# Side-chain substitutions in a minibinder for a rice ubiquitin-fold protein

Our target was membrane-anchored ubiquitin-fold protein 2 from Oryza sativa subsp. japonica.

Target sequence: MASGGGGGGGMEAVEVRFRLDDGSDIGPSMHDQATTVTALKEFVLARWPQGKEIAPRTVNDVTIINAGQVLENNRTLAESRNLAAESPEGPITMHVVVRRSRPERRVKQPPKARPPERIGCGC

Starting binder: SMAAHRRVFELFRELLKKTSKAEVYRMFRRIRKMLNEEEEMIFYILFDLFDTLVEAGNKKEFLRYFRKQEKIYVQ

In silico complex, binder last:
């Protein structure tokens, strides 16, 4: 769609698709190059498809791999790109690995604790 | 570790014998289930590179890289 032609200000966002281990994708979607890897993981977490065998619960369960490298949470998308490895015409394909549940000795842990709730909130 | 890399490369060699994308992904998922956590990470990194280079039309470059790494780890 080439209508409009207006000048958008700022750095151009880049198109990324996140490929899961069954070959399906989240995205493609546009991301500002200043986006942190943590924010990319939050994006993946928020859009995780229903019905998958394994699903991440937190950002720490998500690992993103791009161009043969594991991305570090504190870096930006811009810092994590490998321009020499990218296709000139497609979205950047990144692979997502989800941490498998750690077996905790056959789930013998006690019930989860809840933090005490404040009383008298005056709502 | 060297042993984890060796096992991953041996299994990846079997994946490289597949000729269709559907077969590649079926084998990828089968292999993934056979791996411990360390091996799984090595495997995903290798697969990401493979998929990236194949999509860019550079499968021969991946094979050259793979053969070099194979000599290091598989002996």
């Amino acid at each position: 769609m080439a209508s409009g032609g207006g000048g958008g200000g700022g750095m151009e966002a880049v198109e990324v698709r996140f490929r899961l281990d069954d070959g399906s994708d989240i995205g493609p979607s546009m991301h500002d190059q200043a986006t942190t890897v943590t924010a990319l993981k939050e994006f993946v977490l928020a859009r995780w498809p229903q019905g998958k065998e394994i699903a991440p619960r937190t950002v720490n369960d998500v690992t993103i791999i791009n161009a043969g490298q594991v991305l570090e949470n504190n870096r930006t998308l811009a810092e994590s790109r490998n321009l020499a490895a990218e296709s000139p015409e497609g979205p950047i394909t990144m692979h997502v690995v989800v941490r498998r549940s750690r077996p905790e000795r056959r789930v013998k842990q006690p019930p989860k604790a809840r933090p005490p709730e404040r009383i008298g909130c005056g709502c | 570790s060297m042993a984890a890399h060796r096992r991953v490369f041996e299994l990846f060699r079997e994946l490289l014998k597949k000729t269709s994308k559907a077969e590649v992904y079926r084998m990828f998922r089968r292999i993934r289930k056979m791996l411990n956590e360390e091996e799984e990470m090595i495997f995903y990194i290798l697969f990401d590179l493979f998929d990236t280079l194949v999509e860019a039309g550079n499968k021969k470059e991946f094979l050259r890289y793979f053969r070099k790494q194979e000599k290091i780890y598989v002996q």

Every structure and every effect on binding here was computed from a prediction of the interface, not measured.

## Around the target's Gly68 loop and Asp21

The first variant put tryptophan in place of Ile45 and asparagine in place of Asp48, both on the binder's third helix. Ile45 had rested on the target's Ile65, Gly68 and Val70, while Asp48 had hydrogen-bonded to its His95 and the backbone of Ala67 and Gly68. The model suggested that the pair left affinity far lower than before.

Asn48 kept those hydrogen bonds, but Trp45 only grazed the target's Gly68 and Val70. Perhaps the bulky ring fitted poorly, though we could not separate that from the charge lost at position 48.

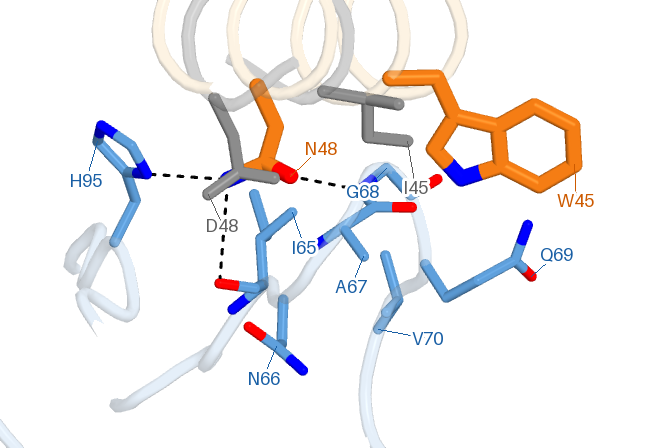
Asparagine in place of Asp48 and tryptophan in place of Ile45 near the target's Ile65, Gly68, Val70 and His95, with old side chains gray, new ones orange and target residues blue. In every panel, a dashed line is a polar contact in that particular model; a bond that most other predictions lack is treated as absent in the text.

Returning to the start, we had histidine in place of Tyr25 and leucine in place of Asp48, the hydrogen-bonding residue we just met. Tyr25, on the second helix, had lain against the target's Asp22 and Gly23. For this variant, binding was expected to be far weaker than the starting design's.

The binder could not be placed reliably, so we had no contacts to read. Leucine's side chain cannot make hydrogen bonds, a plausible cost at position 48, but the histidine may also have mattered.

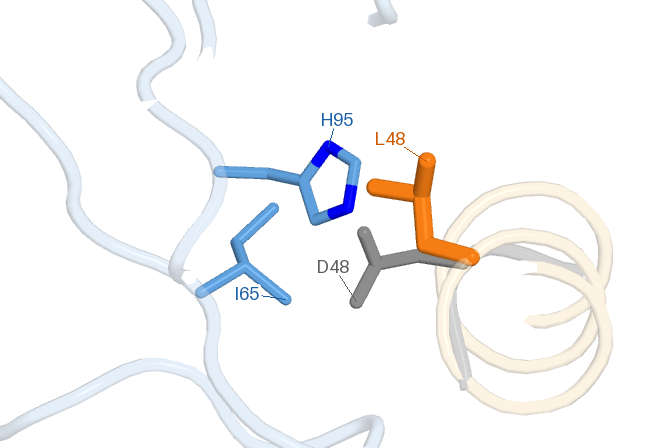
Leucine in place of Asp48 near the target's Ile65 and His95, with the old binder laid onto the new pose.

Next came tyrosine in place of Arg32, on the second helix, and glutamine in place of Glu40, on the third. Arg32 had formed a salt bridge with the target's Asp21 while sitting near its positively charged Arg100, the partner of the binder's Glu40. Carrying both substitutions, the binder was predicted to bind much like the starting design, which we kept.

Tyr32 just brushed the target's Val97, and Gln40 found no lasting partner. Relief from repulsion between the arginines may have offset the lost salt bridges.

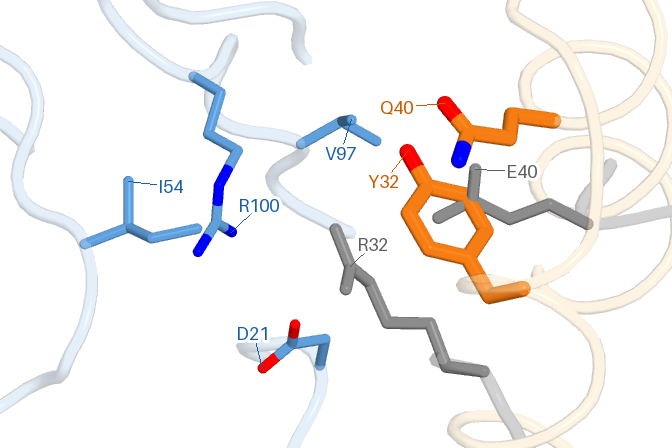
Tyrosine in place of Arg32 and glutamine in place of Glu40, with the target's Asp21, Val97 and Arg100.

We then had serine in place of Asp48 and arginine in place of Asn58. Asp48 had sat between the target's Gly68 loop and His95, whereas Asn58, on the fourth helix, had made no stable contact. When we introduced these, what we saw in the prediction was much tighter binding, and this became the best design so far.

Ser48 preserved the hydrogen bonds to the target's Ala67, Gly68 and His95, and Arg58 added one to the backbone of its Ala84. A small hydroxyl may be cheaper to bury than a carboxylate, and arginine reaches farther than asparagine. Either or both could have brought the gain.

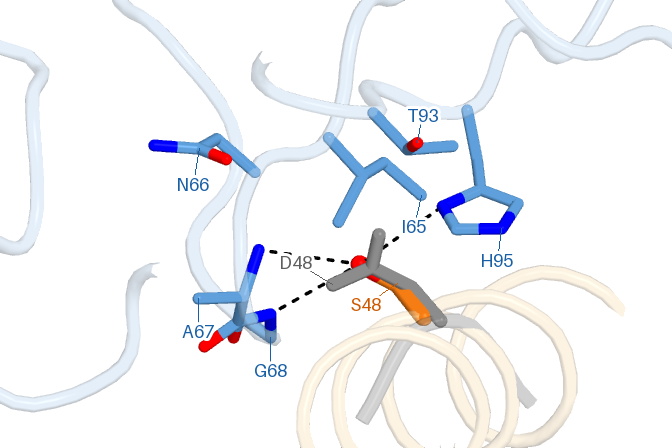
Serine in place of Asp48, among the target's Ile65, Ala67, Gly68 and His95.

## Along the target's strands

On that new background, the third helix received aspartate in place of Met41, valine in place of Ile45 and alanine in place of Val54. Met41 had skimmed the target's surface around Ile65, Ile45 had leaned on its Ile65, Gly68 and Val70, and Val54 had no regular partner. Put simply, the modelled binder stuck about as before, and we carried none of these forward.

Asp41 and Ala54 made no lasting contact, and Val45 kept only the target's Gly68. New links elsewhere, to the target's Arg102 and Lys112, may have compensated, or the lost packing may have been worth little.

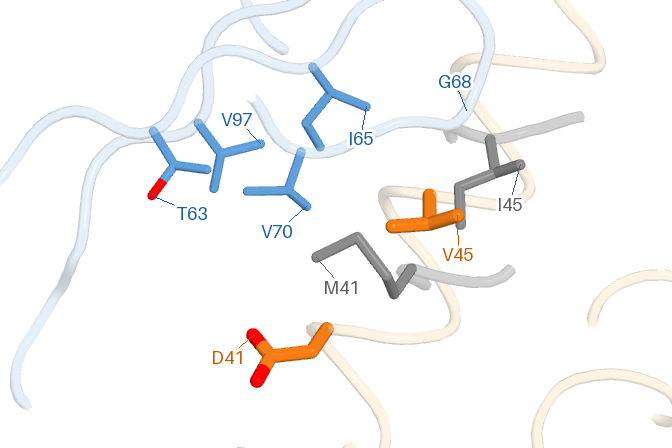
Valine in place of Ile45 and aspartate in place of Met41, facing the target's Thr63, Ile65, Gly68, Val70 and Val97.

Farther along that helix came threonine in place of Leu49, glutamine in place of Asp51 and asparagine in place of Ala56. Leu49 had touched the target's Ala67, and Ala56 its Ser87. Asp51 had held the target's Arg19 by a salt bridge and its His95 by a hydrogen bond. Computed binding after these substitutions was far worse than that of the best design so far.

Gln51 still lay against the target's His95 but lost both polar links, while Thr49 and Asn56 made only glancing contact. The missing charge at position 51 was a natural suspect, although no variant tested it alone.

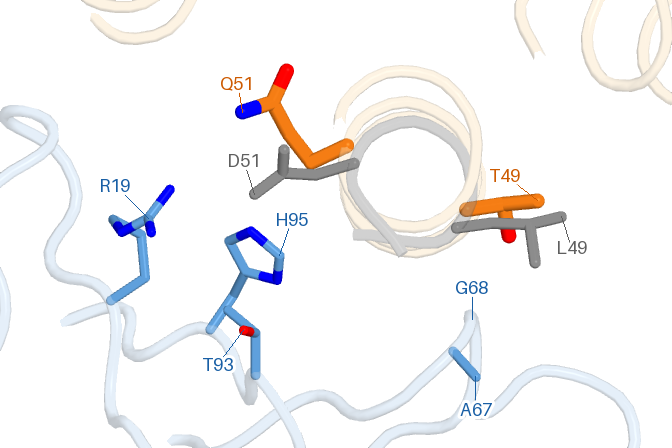
Glutamine in place of Asp51 and threonine in place of Leu49, beside the target's Arg19, Ala67 and His95.

A single substitution on the same helix followed, serine in place of Glu55. The glutamate had formed salt bridges with the target's Arg17 and Arg19 and a hydrogen bond with its Thr93. The model suggested that affinity was probably lower than before, so Glu55 stayed.

Ser55 had no consistent contact, presumably being too short and lacking the charge to engage the arginines. The binder's Tyr25 and Phe28 also lost their packing against the target.

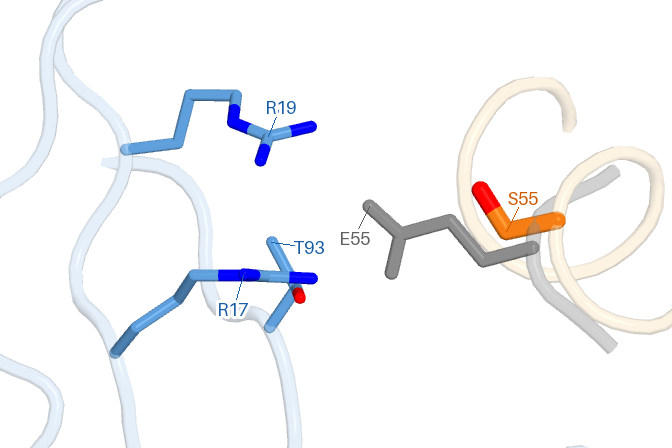
Serine in place of Glu55, opposite the target's Arg17, Arg19 and Thr93.

Another variant combined leucine in place of Met2, arginine in place of Lys21 and lysine in place of Arg64, on the first, second and fourth helices. Met2 and Arg64 had not engaged the target, and Lys21 had sat near the like charge of its Arg19. Here, expected binding was on par with the best design so far, which stayed unchanged.

Leu2 and Lys64 remained unengaged, and Arg21 faced the same repulsion, so the chemistry had changed little. The binder's Glu55 lost its bridge to the target's Arg19, perhaps balanced by a new one from binder Glu37 to target Arg99.

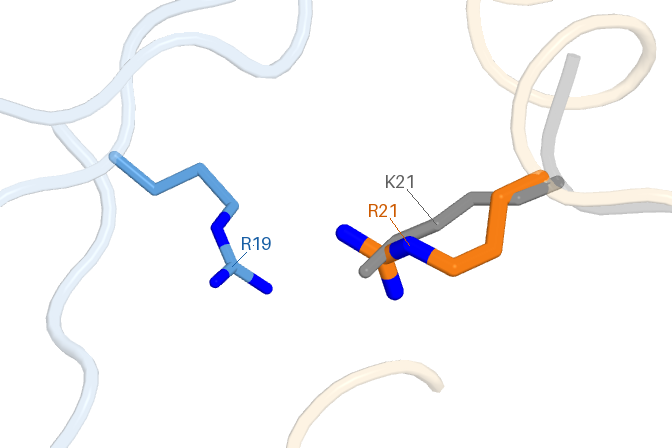
Arginine in place of the binder's Lys21, near the target's Arg19.

## The target's Gly68 and Ala85 loops and their surroundings

Back on the third helix, we had lysine in place of Ser48 and serine in place of Ala56. Ser48 had hydrogen-bonded to the target's Ala67, Gly68 and His95, and Ala56 had rested on its Ser87. Carrying this pair, the binder was predicted to bind far worse than the best design so far.

No trustworthy arrangement of the complex emerged. Lysine may have been too long for the space serine occupied, which would fit the leucine result, but both came with a second substitution.

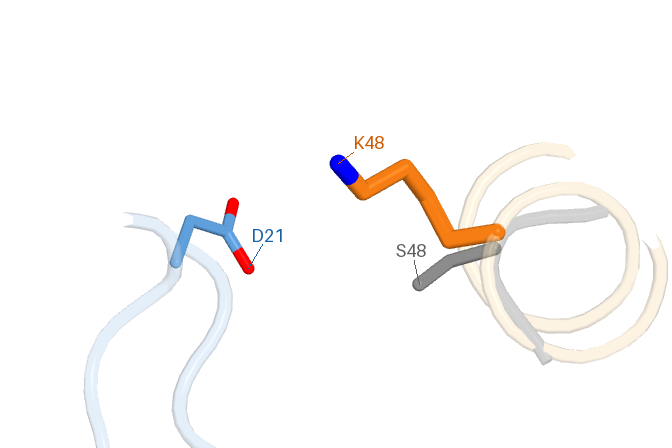
Lysine in place of Ser48, with the target's Asp21 drawn and the old binder laid onto the new pose.

Then came arginine in place of Ile45, the residue lying across the target's Ile65, Gly68 and Val70. When we introduced it, what we saw was tighter predicted binding, and this became the best design so far.

Arg45 kept that packing and added a hydrogen bond to the backbone of the target's Gly68. Because it came alone, we could credit the substitution itself. Its long hydrocarbon stem likely stood in for isoleucine while its polar tip bonded to the loop.

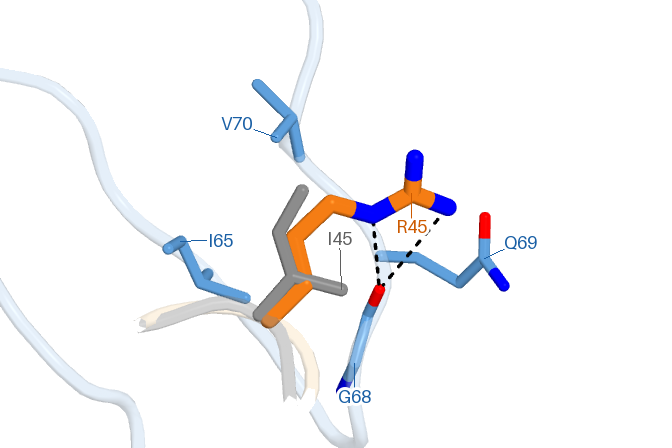
Arginine in place of Ile45, beside the target's Ile65, Gly68, Gln69 and Val70.

To this we added isoleucine in place of Glu10, lysine in place of Phe28 and glutamine in place of Ala56. Glu10, on the first helix, had no stable target contact. Phe28, on the second, had pressed on the target's Asp21, and Ala56 on its Ser87. Put simply, these made the modelled binder stick more tightly, and all three were carried forward.

Lys28 formed a salt bridge with the target's Asp21 and a hydrogen bond to its backbone, and an amine plausibly suited that acid better than an aromatic ring. Gln56 kept the contact with the target's Ser87 and hydrogen-bonded to the backbone of its Ala85. Ile10 stayed unengaged, so positions 28 and 56 seemed the likelier contributors, in unknown shares.

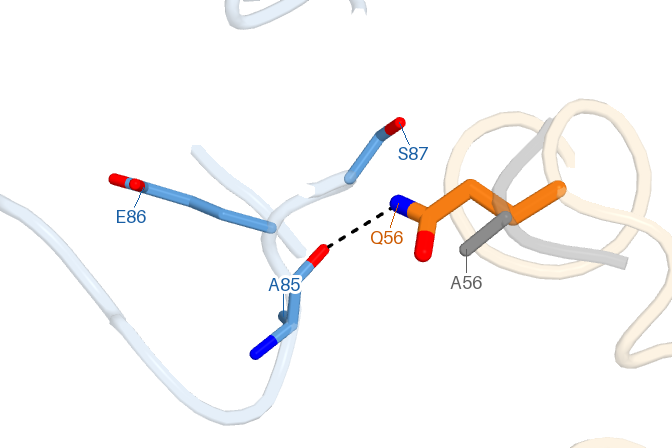
Glutamine in place of Ala56, alongside the target's Ala85, Glu86 and Ser87.

Next was lysine in place of Arg58, which had hydrogen-bonded to the backbone of the target's Ala84. For this variant, we expected from the model about the same binding as the best design so far, and Arg58 remained.

Lys58 made only faint contact with that alanine, which suggested that the hydrogen bond contributed little in this background.

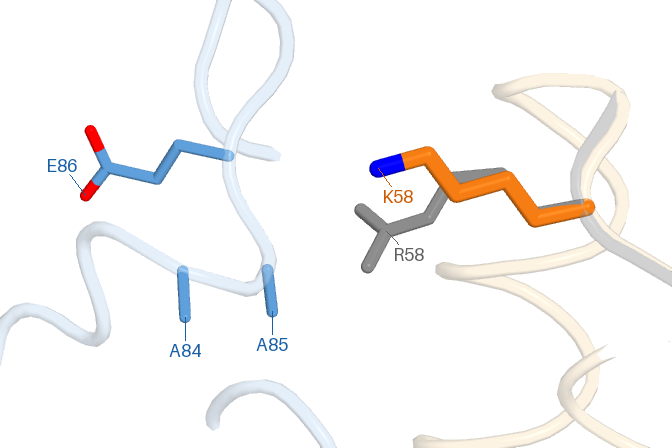
Lysine in place of Arg58, near the target's Ala84, Ala85 and Glu86.

## Across the face around the target's His95

We turned to arginine in place of Lys21, leucine in place of Tyr44 and aspartate in place of Glu55. The binder's Lys21 by now had no regular partner. Tyr44, on the third helix, had lain on the target's Asp21 and Val97, and Glu55 had engaged its Arg17, Arg19 and Thr93. Predicted binding afterward was on par with that of the best design so far, so none was kept.

Leu44 retained the target's Val97, and the shorter Asp55 bridged only to its Arg19. Arg21, though near that same positive charge, hydrogen-bonded to the backbone of the target's Gly23. Gains and losses may have cancelled.

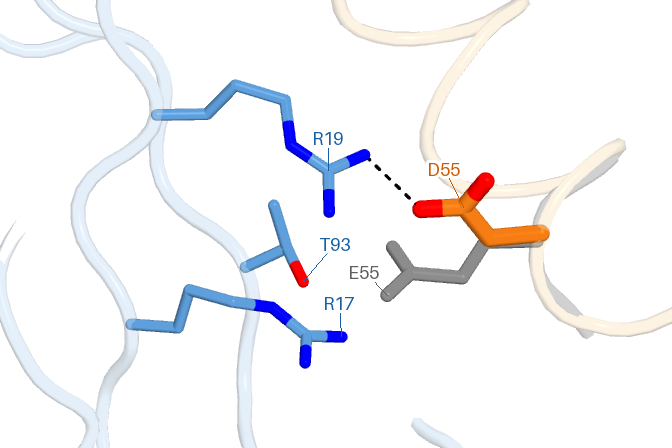
Aspartate in place of Glu55 near the target's Arg17, Arg19 and Thr93, with the old binder laid onto the new pose.

The third helix then took aspartate in place of Glu37, glutamine in place of Arg45 and valine in place of Thr52. Glu37 had paired with the target's Arg102, and Thr52 had touched its Ala67. Arg45, besides its packing, had hydrogen-bonded to the target's Gly68 and Gln69. The model suggested that these left affinity lower than before, and we set them aside.

Asp37 lost the salt bridge. Gln45 kept the target's Gly68 and Val70 but let go of Ile65 and Gln69, and Val52 merely grazed the surface. Shorter reach at positions 37 and 45 was a reasonable explanation, though we could not single out any substitution.

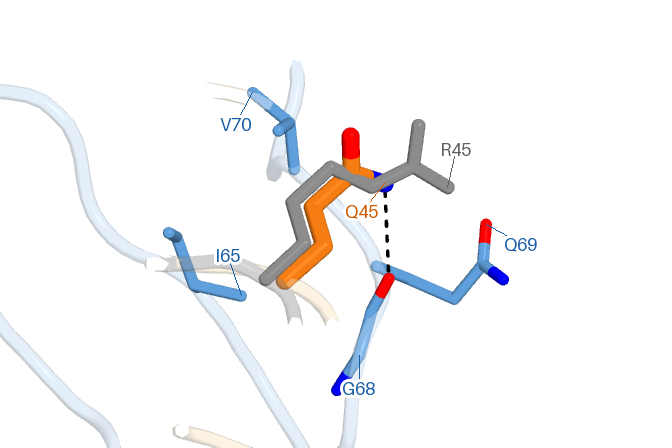
Glutamine in place of Arg45, with the target's Ile65, Gly68, Gln69 and Val70.

## The interface as a whole

The best design overall carried Ile10, Lys28, Arg45, Ser48, Gln56 and Arg58. Its interface was modelled with confidence, and it was predicted to bind far better than the start.

Its sequence: SMAAHRRVFILFRELLKKTSKAEVYRMKRRIRKMLNEEEEMIFYRLFSLFDTLVEQGRKKEFLRYFRKQEKIYVQ

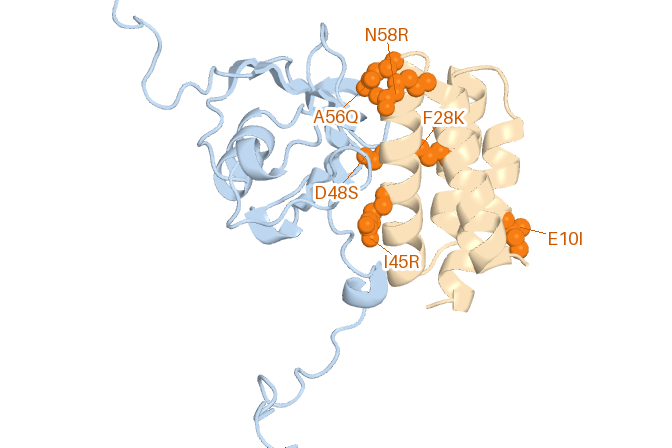
The whole final complex, with the target pale blue, the binder pale orange and side chains that differ from the start as orange spheres.

So what did this target want? The predictions favored an interface carried mainly by the binder's third helix. The cleanest evidence was for arginine at position 45, which could both pack on the target's Ile65 and Val70 and hydrogen-bond to its Gly68. At position 48 they favored a small hydrogen-bonding side chain, and at 51 and 55 acids facing the target's Arg19 and Arg17. Lysine at 28, opposite the target's Asp21, and glutamine at 56, reaching its Ala85, were favored as part of a group. Position 58 tolerated lysine, and position 44, alongside other changes, tolerated leucine.

The predictions argued against leucine or lysine at 48, tryptophan at 45 paired with asparagine at 48, shorter side chains at 37 and 45 together with valine at 52, and removing the charge at 51 or, less certainly, 55. Except at position 55, those cautions came from variants with several substitutions, so they applied most firmly to the combinations tried.